# Changing a nanobody against a Woesearchaeota methyltransferase

The target is methylated-DNA--[protein]-cysteine S-methyltransferase from Candidatus Woesearchaeota.

Target sequence: MRLDERVWAFVSKVPEGKVTTYGEIAKALGTKAFRAIGGALSRNPTPIVVPCHRVVKSNGGIGGFFGKKRLISKKRELLEKEGIRFKERSDGLYVDDFKRMLFRF

Starting nanobody, numbered sequentially along the chain: EVQLVESGGGLVQTGGSLRLSCTASGSSSNTRIKGWYRQVPGTQYELVAGINSRDVEYYEDSVKGRFTISRDNAKNTLYLQMNSLKPEDTGMYYCAGLNGRTIKVSWGQGTQVTVSS

Predicted structure:
């Protein structure tokens, strides 16, 4: 099975109202290839169905969406509609109550 | 295995309306149909609209205000009401869903939408 499909399968396990991180996916795959995971997420052909918007940075920062920072407002919208709250800091948006909202595989 | 079947496509004039339907059949209780996608030949698939488990709707910017996604859970059917259609909406329309047990995405075979000027 290709790396992309493995990444998408793990991401699909993350429930509404939770987030995961690139690091949690890497741990589940037994790899340290964060760039490859980010690439796989940006190639997701079925956003919403495969919920790549639920993948955030390890520090709780929202991160990009499909590898594009301009889509961060769409990612925020998707997550907020699922019950995730954000706090604004000088360097970006962070998942509020991140440790409780984090899904581990 | 789950089969997703789209219907409701066709040829329509600019400004017209179509309603697409997508029904899951077979042993489909674990498959949640969540999204509509479209493709013009030679291009990538584009998300058109999605809906989550709480009936919260998502739309691509180019279709906001013209298209409405909805579903009927009793019939395991997803709908896309398309109003004020434009030639740019021409393409093959697909629905997709996720089997919650197997974590496998299922696609339909597609239904063609053609909008004439």
């Amino acid at each position: 099975m290709r790396l992309d499909e493995r990444v998408w399968a793990f991401v699909s396990k993350v429930p509404e109202g939770k987030v995961t991180t690139y690091g949690e996916i890497a741990k589940a795959l037994g790899t340290k290839a964060f760039r490859a995971i980010g690439g796989a997420l940006s190639r997701n052909p079925t956003p919403i169905v495969v919920p790549c918007h639920r993948v955030v940075k390890s520090n709780g920062g929202i991160g990009g969406f499909f590898g594009k920072k301009r889509l961060i407002s769409k990612k925020r919208e998707l997550l907020e509609k699922e019950g995730i709250r954000f706090k604004e800091r000088s360097d970006g948006l962070y998942v509020d109550d991140f440790k409780r909202m984090l899904f581990r595989f | 295995e789950v089969q997703l079947v789209e219907s409701g496509g066709g040829l329509v004039q600019t400004g017209g309306s179509l309603r697409l339907s997508c029904t899951a059949s077979g042993s489909s209780s674990n498959t949640r149909i969540k999204g509509w996608y479209r493709q013009v030949p030679g291009t990538q698939y584009e998300l058109v609209a999605g809906i989550n488990s709480r009936d919260v709707e998502y739309y691509e910017d180019s279709v906001k205000g013209r298209f409405t996604i909805s579903r009927d859970n009793a019939k395991n059917t997803l709908y896309l009401q398309m109003n004020s259609l434009k030639p740019e909406d021409t393409g093959m329309y697909y629905c997709a869903g996720l089997n919650g047990r197997t974590i496998k995405v299922s696609w339909g075979q597609g239904t063609q939408v053609t909008v004439s000027s």

All structures and outcomes here are computed predictions, and no binding has been measured.

## Round 1: Ser53→Lys and Tyr58→Val

Introducing Ser53→Lys and Tyr58→Val in CDR2 is predicted to lower binding. In the starting binder, Ser53 hydrogen-bonds to target Glu16, while Tyr58 rests against target Ile48, Leu78 and Lys81. The variant cannot be placed reliably on the target, so its contacts offer no explanation. The starting sequence stays.

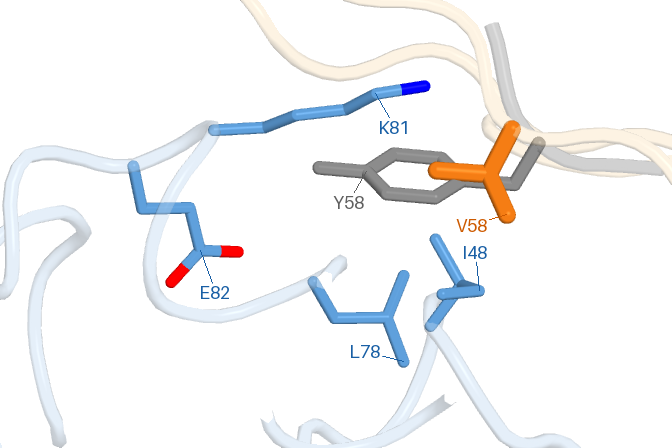
Tyr58→Val near target Ile48, Leu78 and Lys81, with the old side chain gray, the new one orange and target residues blue. In every panel, a dashed line is a polar contact in that particular model; a bond that most other predictions lack is treated as absent in the text.

## Round 2: Asn52→Leu and Ile103→Asp

The form carrying Asn52→Leu and Ile103→Asp is predicted to grip the target more tightly. In CDR2, Asn52 lies against target Glu16, whereas Leu52 meets target Ile48, Leu78 and Lys81, a plausible home for a hydrophobic side chain. In CDR3, Asp103 only grazes target Ala9 and Lys13, giving up isoleucine's contact with Ala9 and Ser12. Binder Glu60 also gains a salt bridge to target Lys74. Both changes are kept, though their contributions cannot be separated.

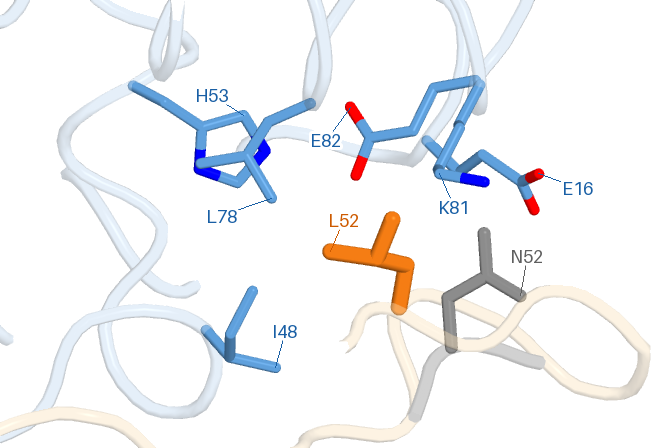
Asn52→Leu among target Glu16, Ile48, Leu78 and Lys81.

## Round 3: Gly50→His and Lys104→Arg

Applied to the best design so far, Gly50→His and Lys104→Arg are predicted to be strongly detrimental to binding. Gly50 in CDR2 sits just within reach of target Ile48, and Lys104 in CDR3 has no lasting target contact. No dependable complex emerges. A histidine ring may not fit where glycine was, but that is an inference, and both changes are dropped.

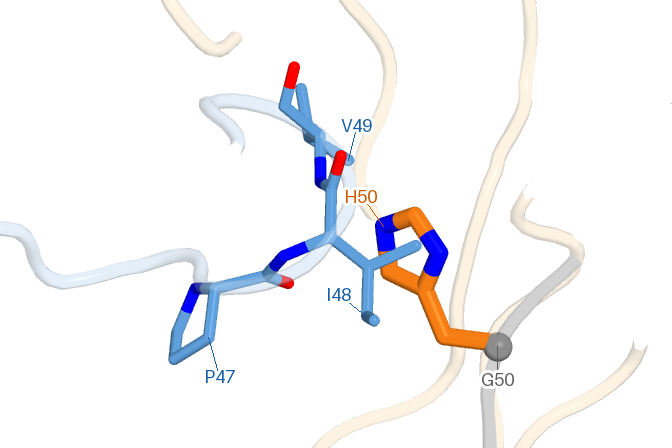
Gly50→His, laid onto the earlier design's pose, beside target Pro47, Ile48 and Val49.

## Round 4: Ser53→Asn, Gly97→Tyr and Asp103→Val

With Ser53→Asn, Gly97→Tyr and Asp103→Val, the modelled hold on the target is looser. Asn53 preserves the hydrogen bond to target Glu16. In CDR3, Tyr97 brushes target Val49 just as glycine does, and Val103 settles against target Met1 and Ala9. Binder Leu98, however, loses target Ser12, so the bulkier loop may sit less well. None of the changes is kept.

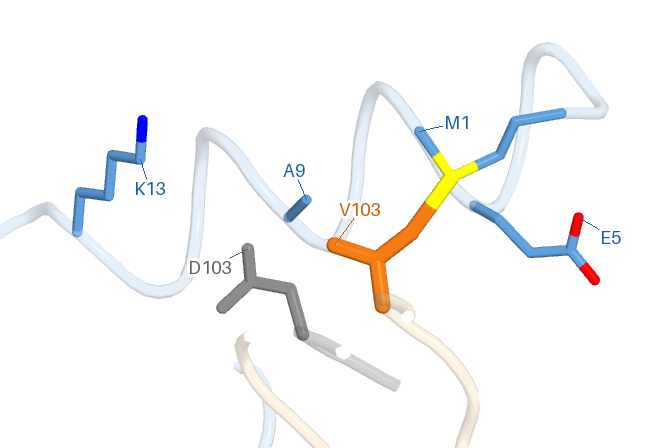
Asp103→Val with target Met1, Glu5, Ala9 and Lys13.

## Round 5: Arg32→Lys, Lys34→Met and Leu52→Thr

With Arg32→Lys, Lys34→Met and Leu52→Thr in place, the binder is expected to bind better. The CDR1 changes alter little: position 32 stays clear of the target, and position 34 still skims target Ile48 and Val49. Thr52 trades leucine's hydrophobic contacts for a hydrogen bond to target Glu16, which also gains bonds to the backbone of binder Ser53 and Arg54. This polar network is a likely, though not isolated, source of the gain. All three changes carry forward.

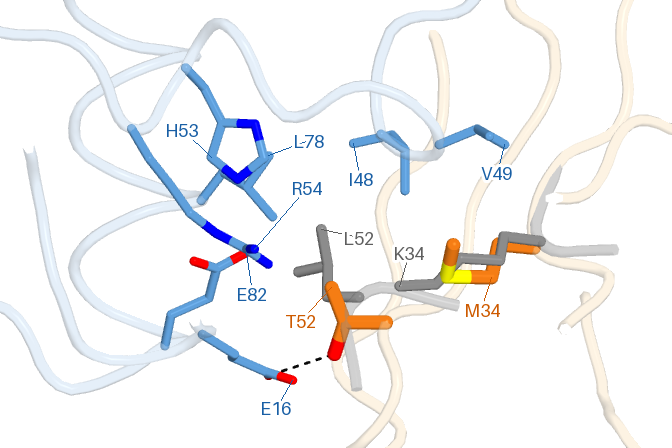
Leu52→Thr and Lys34→Met near target Glu16, Ile48, Val49 and Leu78.

## Round 6: Ala96→Arg

Introducing Ala96→Arg at the base of CDR3 is predicted to lower binding sharply. Alanine makes only slight contact with target Thr46 and Val49. Arginine presses against both, while binder Asp103 loses its contact with target Ser12. A long, charged side chain probably suits this uncharged patch poorly, despite touching more of it. Ala96 stays.

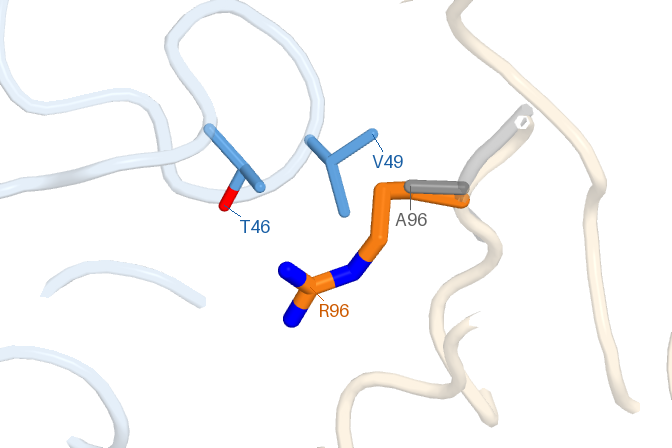
Ala96→Arg beside target Thr46 and Val49.

## Round 7: Thr52→Ile, Ser53→Asn and Val56→Ile

The Thr52→Ile, Ser53→Asn and Val56→Ile form is predicted to grip far less tightly. Ile52 touches target Glu16, Ile48 and Glu82 but lacks threonine's hydroxyl, and Ile56 extends valine's contact with target Lys81 to Glu82. Although Asn53 still bonds to target Glu16, the backbone bonds from binder positions 53 and 54 disappear. The added bulk seems a poor trade for that network, and the changes are dropped.

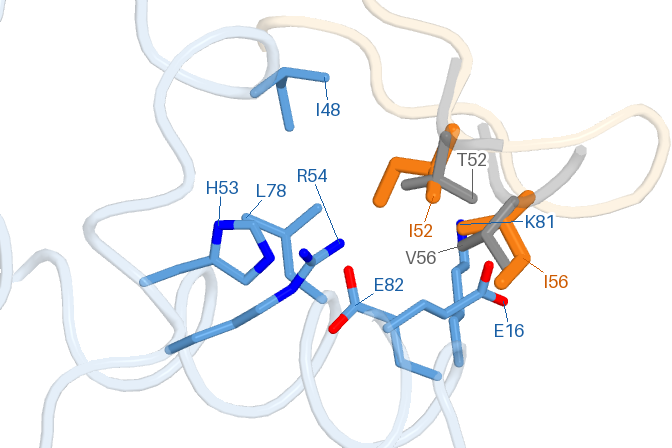
Thr52→Ile and Val56→Ile with target Glu16, Ile48, Lys81 and Glu82.

## Round 8: Ile33→Gly

Applied to this binder, Ile33→Gly in CDR1 is predicted to benefit binding. Isoleucine has no stable target contact, while glycine comes just within reach of target Val49. Binder Tyr37, in the framework, also gains contact with that valine, although binder Glu57 and Lys64 lose polar links to target Lys81 and Glu77, respectively. Removing the branched side chain may let this face settle closer. Gly33 is kept.

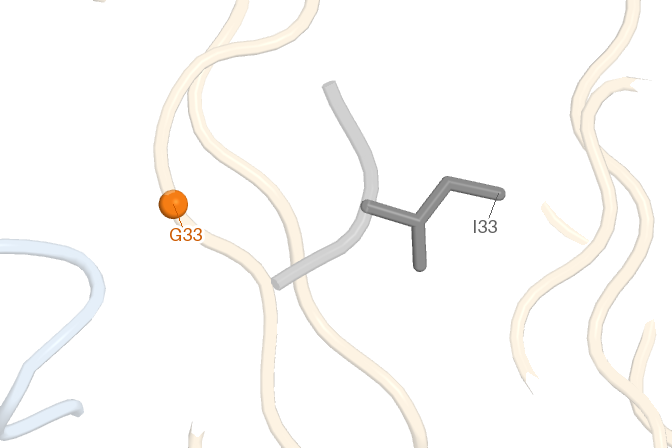
Ile33→Gly, with the old binder laid onto the new pose and no target residue close enough to be drawn.

## Round 9: Thr52→Ile and Val105→Ile

After Thr52→Ile and Val105→Ile, the computed hold on the target is much looser. Ile52 leaves target Glu16 for Ile48 and Glu82, and binder Ser53 and Arg54 again lose backbone bonds to Glu16. In CDR3, position 105 shifts from target Val49 to Val50. The echo of round 7 casts suspicion on Ile52, without isolating it. Neither change is kept.

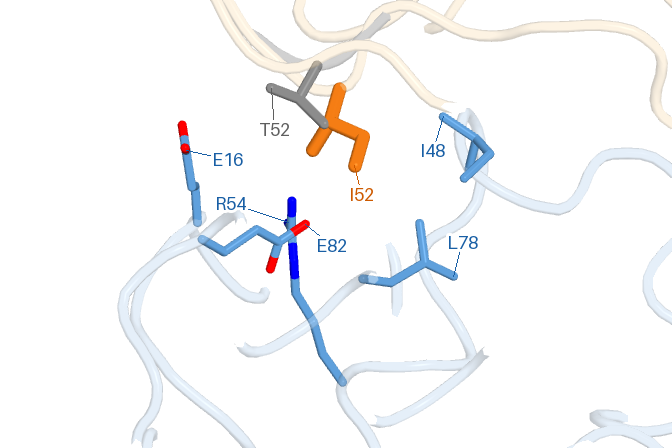
Thr52→Ile among target Glu16, Ile48, Leu78 and Glu82.

## Round 10: Lys32→Thr and Leu98→Asp

With Lys32→Thr and Leu98→Asp in place, the binder is expected to bind worse. Thr32 loses lysine's faint contact with target Ser12 and Lys13. In CDR3, Leu98 lies against target Ser12, whereas Asp98 merely grazes target Val49, and binder Tyr37 loses that valine. A carboxylate is probably a poor neighbor for this hydrophobic spot. Both changes are dropped.

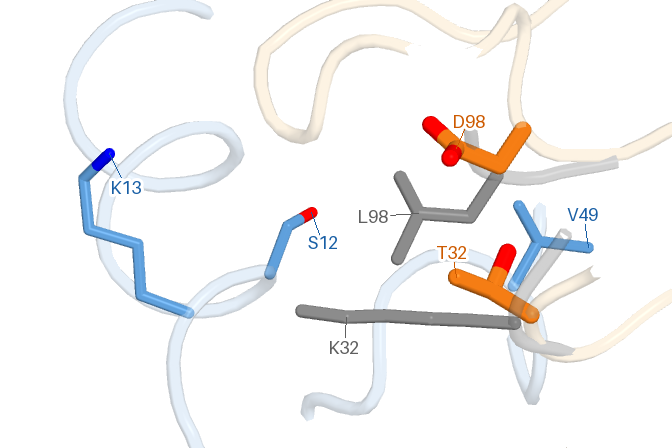
Leu98→Asp and Lys32→Thr near target Ser12, Lys13 and Val49.

## Round 11: Lys32→Arg and Asp103→Glu

Introducing Lys32→Arg and Asp103→Glu is predicted to leave binding about the same. Arg32 gains a hydrogen bond to the backbone of target Ser12. Asp103 by now touches that serine and forms a salt bridge with target Lys13, whereas the longer Glu103 only rests against Lys13. Gain and loss may cancel, and the best design so far is unchanged.

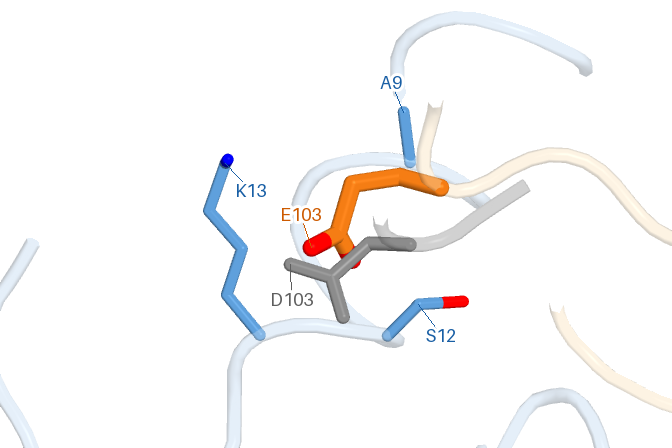
Asp103→Glu with target Ala9, Ser12 and Lys13.

## Round 12: Thr52→Ile, Tyr58→Arg and Ala96→Gly

The form with Thr52→Ile, Tyr58→Arg and Ala96→Gly is predicted to grip much less tightly. It removes the hydroxyl that bonds to target Glu16, puts a charge where tyrosine meets target Ile48, and deletes a methyl group near target Thr46 and Val49. Its placement is too uncertain to show which matters most. None is carried forward.

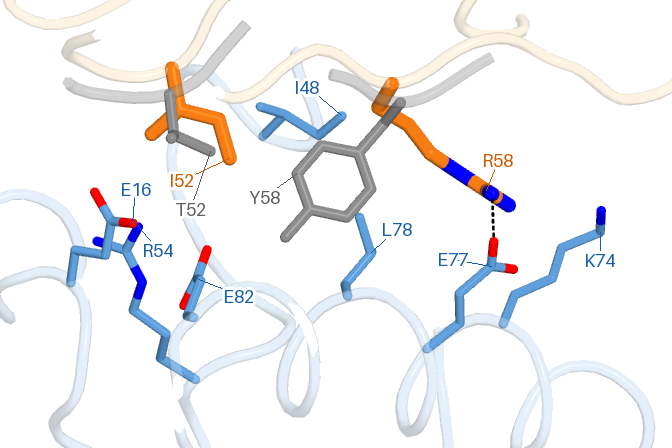
Tyr58→Arg and Thr52→Ile near target Glu16, Ile48, Lys74 and Leu78.

## Round 13: Gly33→Asn and Tyr58→Ala

Applied together, Gly33→Asn and Tyr58→Ala are predicted to be beneficial for binding. Where glycine hardly reaches target Val49, Asn33 lies against it and hydrogen-bonds to the backbone of target Ile48 and Val49. A small amide can satisfy the polar backbone of an otherwise hydrophobic loop. Ala58 keeps the contact with target Ile48, so the aromatic ring appears dispensable here. Binder Leu98 also reaches target Val49, and binder Lys32 bonds to the backbone of target Ser12. Both changes are kept and share the credit.

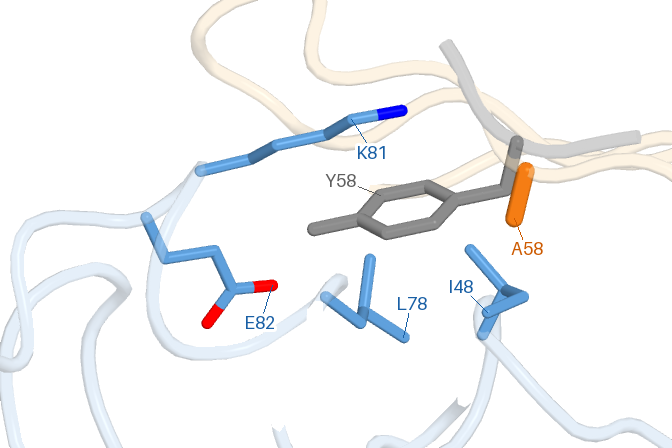
Tyr58→Ala with target Ile48, Leu78, Lys81 and Glu82.

## Round 14: Val56→Asp

With Val56→Asp in CDR2, the modelled hold becomes far looser. Valine lies against target Lys81 and Glu82. Aspartate gives up those contacts and sits near the like charge of target Glu16. Binder Ser53 loses its backbone bond to Glu16, and binder Ala58 loses target Ile48. Repulsion probably unsettles the loop, which a new salt bridge from binder Glu60 to target Arg70 does not offset. Val56 stays.

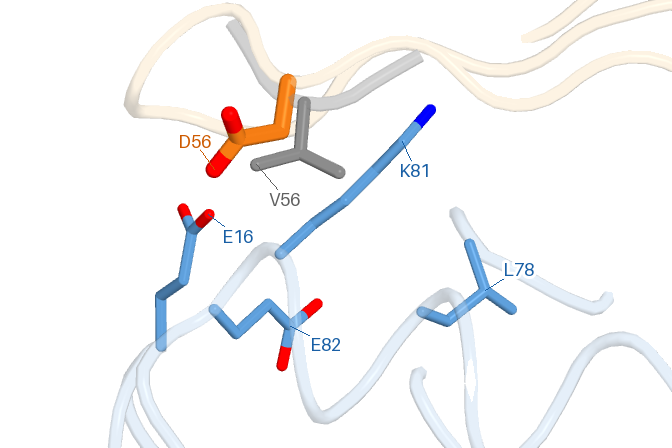
Val56→Asp near target Glu16, Lys81 and Glu82.

## Round 15: Asn33→Asp, Gly35→Ser and Thr52→Tyr

With Asn33→Asp, Gly35→Ser and Thr52→Tyr in place, the binder is expected to bind much worse. No trustworthy arrangement is found, so any reason is tentative. Asp33 lacks the amide that can donate hydrogen bonds to the target backbone, Ser35 adds bulk in CDR1 beside target Val49, and Tyr52 replaces a compact partner of target Glu16 with a large ring. All are dropped.

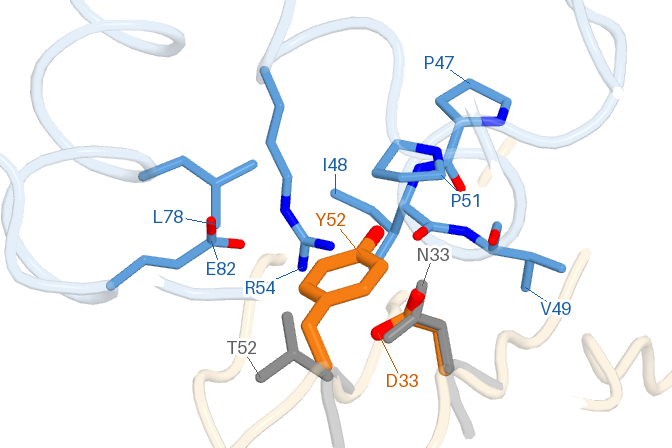
Thr52→Tyr and Asn33→Asp, laid onto the earlier design's pose, near target Ile48, Val49, Leu78 and Glu82.

## Round 16: Glu57→Trp, Gly97→Ile and Val105→Phe

Introducing Glu57→Trp, Gly97→Ile and Val105→Phe is predicted to lower binding greatly. In CDR2, position 57 goes from skimming target Lys81 to bonding with it through the backbone, while Ile97, like glycine, only brushes target Val49. Phe105 leaves Val49 for target Trp8, Pro45, Thr46 and Val50. Binder Ala58 loses target Ile48, and binder Lys64 nears the like-charged target Lys74. These shifts do not clearly explain so large a drop. None of the changes is kept.

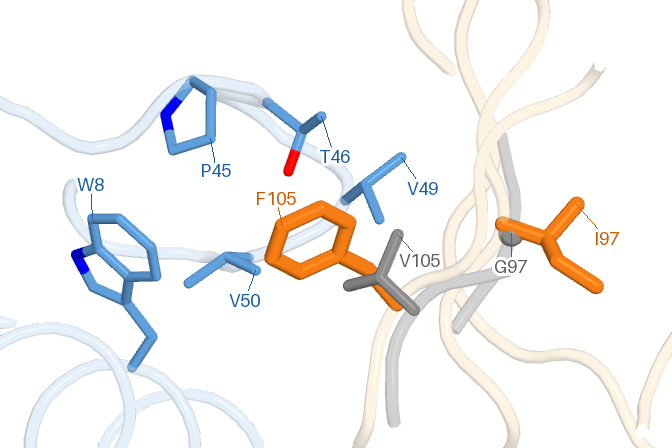
Val105→Phe and Gly97→Ile with target Trp8, Pro45, Thr46, Val49 and Val50.

## Round 17: Lys32→His

The Lys32→His form is predicted to grip about as tightly as the best design so far. Histidine loses lysine's hydrogen bond to the backbone of target Ser12 and makes no lasting contact in its place. That bond therefore seems to contribute little. Lys32 stays.

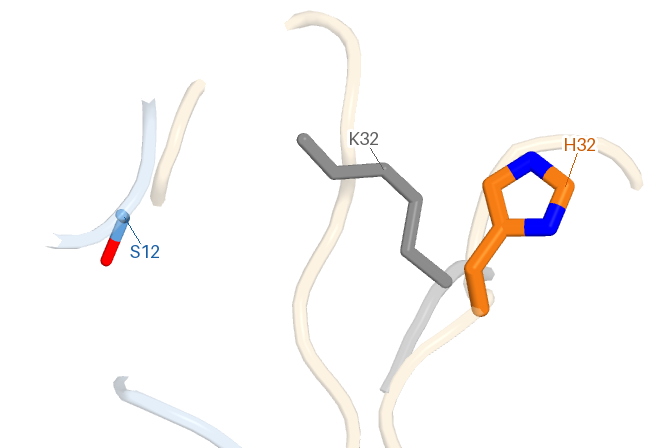
Lys32→His beside target Ser12.

## Round 18: Gly35→Leu

Applied to this binder, Gly35→Leu is predicted to be highly detrimental to binding. Glycine lies at the edge of contact with target Val49, and with leucine the binder finds no convincing position. Although leucine and valine are chemically compatible, there is probably too little room here, a reading that also fits Ser35 in round 15. Gly35 stays.

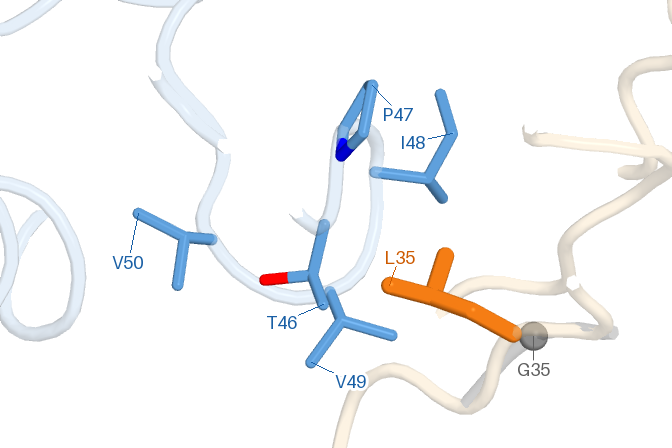
Gly35→Leu, laid onto the earlier design's pose, beside the target loop from Thr46 to Val50.

## The resulting design

The best design overall comes from round 13. It has a confidently modelled interface and is predicted to bind far better than the start. Its net changes are Arg32→Lys, Ile33→Asn, Lys34→Met, Asn52→Thr, Tyr58→Ala and Ile103→Asp.

Final sequence: EVQLVESGGGLVQTGGSLRLSCTASGSSSNTKNMGWYRQVPGTQYELVAGITSRDVEAYEDSVKGRFTISRDNAKNTLYLQMNSLKPEDTGMYYCAGLNGRTDKVSWGQGTQVTVSS

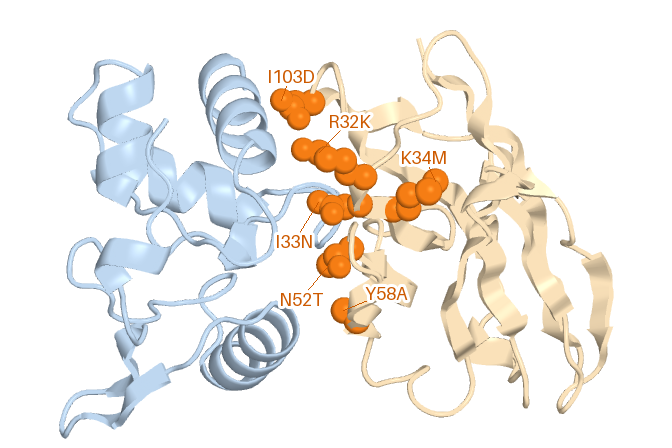
The whole final complex, with the target pale blue, the binder pale orange and side chains that differ from the start as orange spheres.

## What this target wants from a binder

At the target's Thr46–Val49 loop, the predictions favor a close, uncharged surface. Binder Tyr37, Leu47, Ala58, Leu98, Val105 and Trp107 supply the packing, while Asn33 and Tyr37 hydrogen-bond to the loop's backbone. Small residues are preferred at binder positions 35 and 96 and, on less direct evidence, at 50 and 97.

At target Glu16, they favor compact hydrogen-bonding side chains, binder Thr52 and Ser53, supported by the backbone of Ser53 and Arg54. Neighboring binder position 56 suits an uncharged valine against target Lys81 and Glu82. Farther out, binder Asp103 and Asp61 pair with target Lys13 and Lys74, respectively, while binder position 32 tolerates histidine as well as lysine.

The clearest things to avoid, each predicted to be costly alone, are leucine at binder position 35, arginine at 96 and aspartate at 56. Every variant with isoleucine at 52 also fares badly, though always alongside other changes.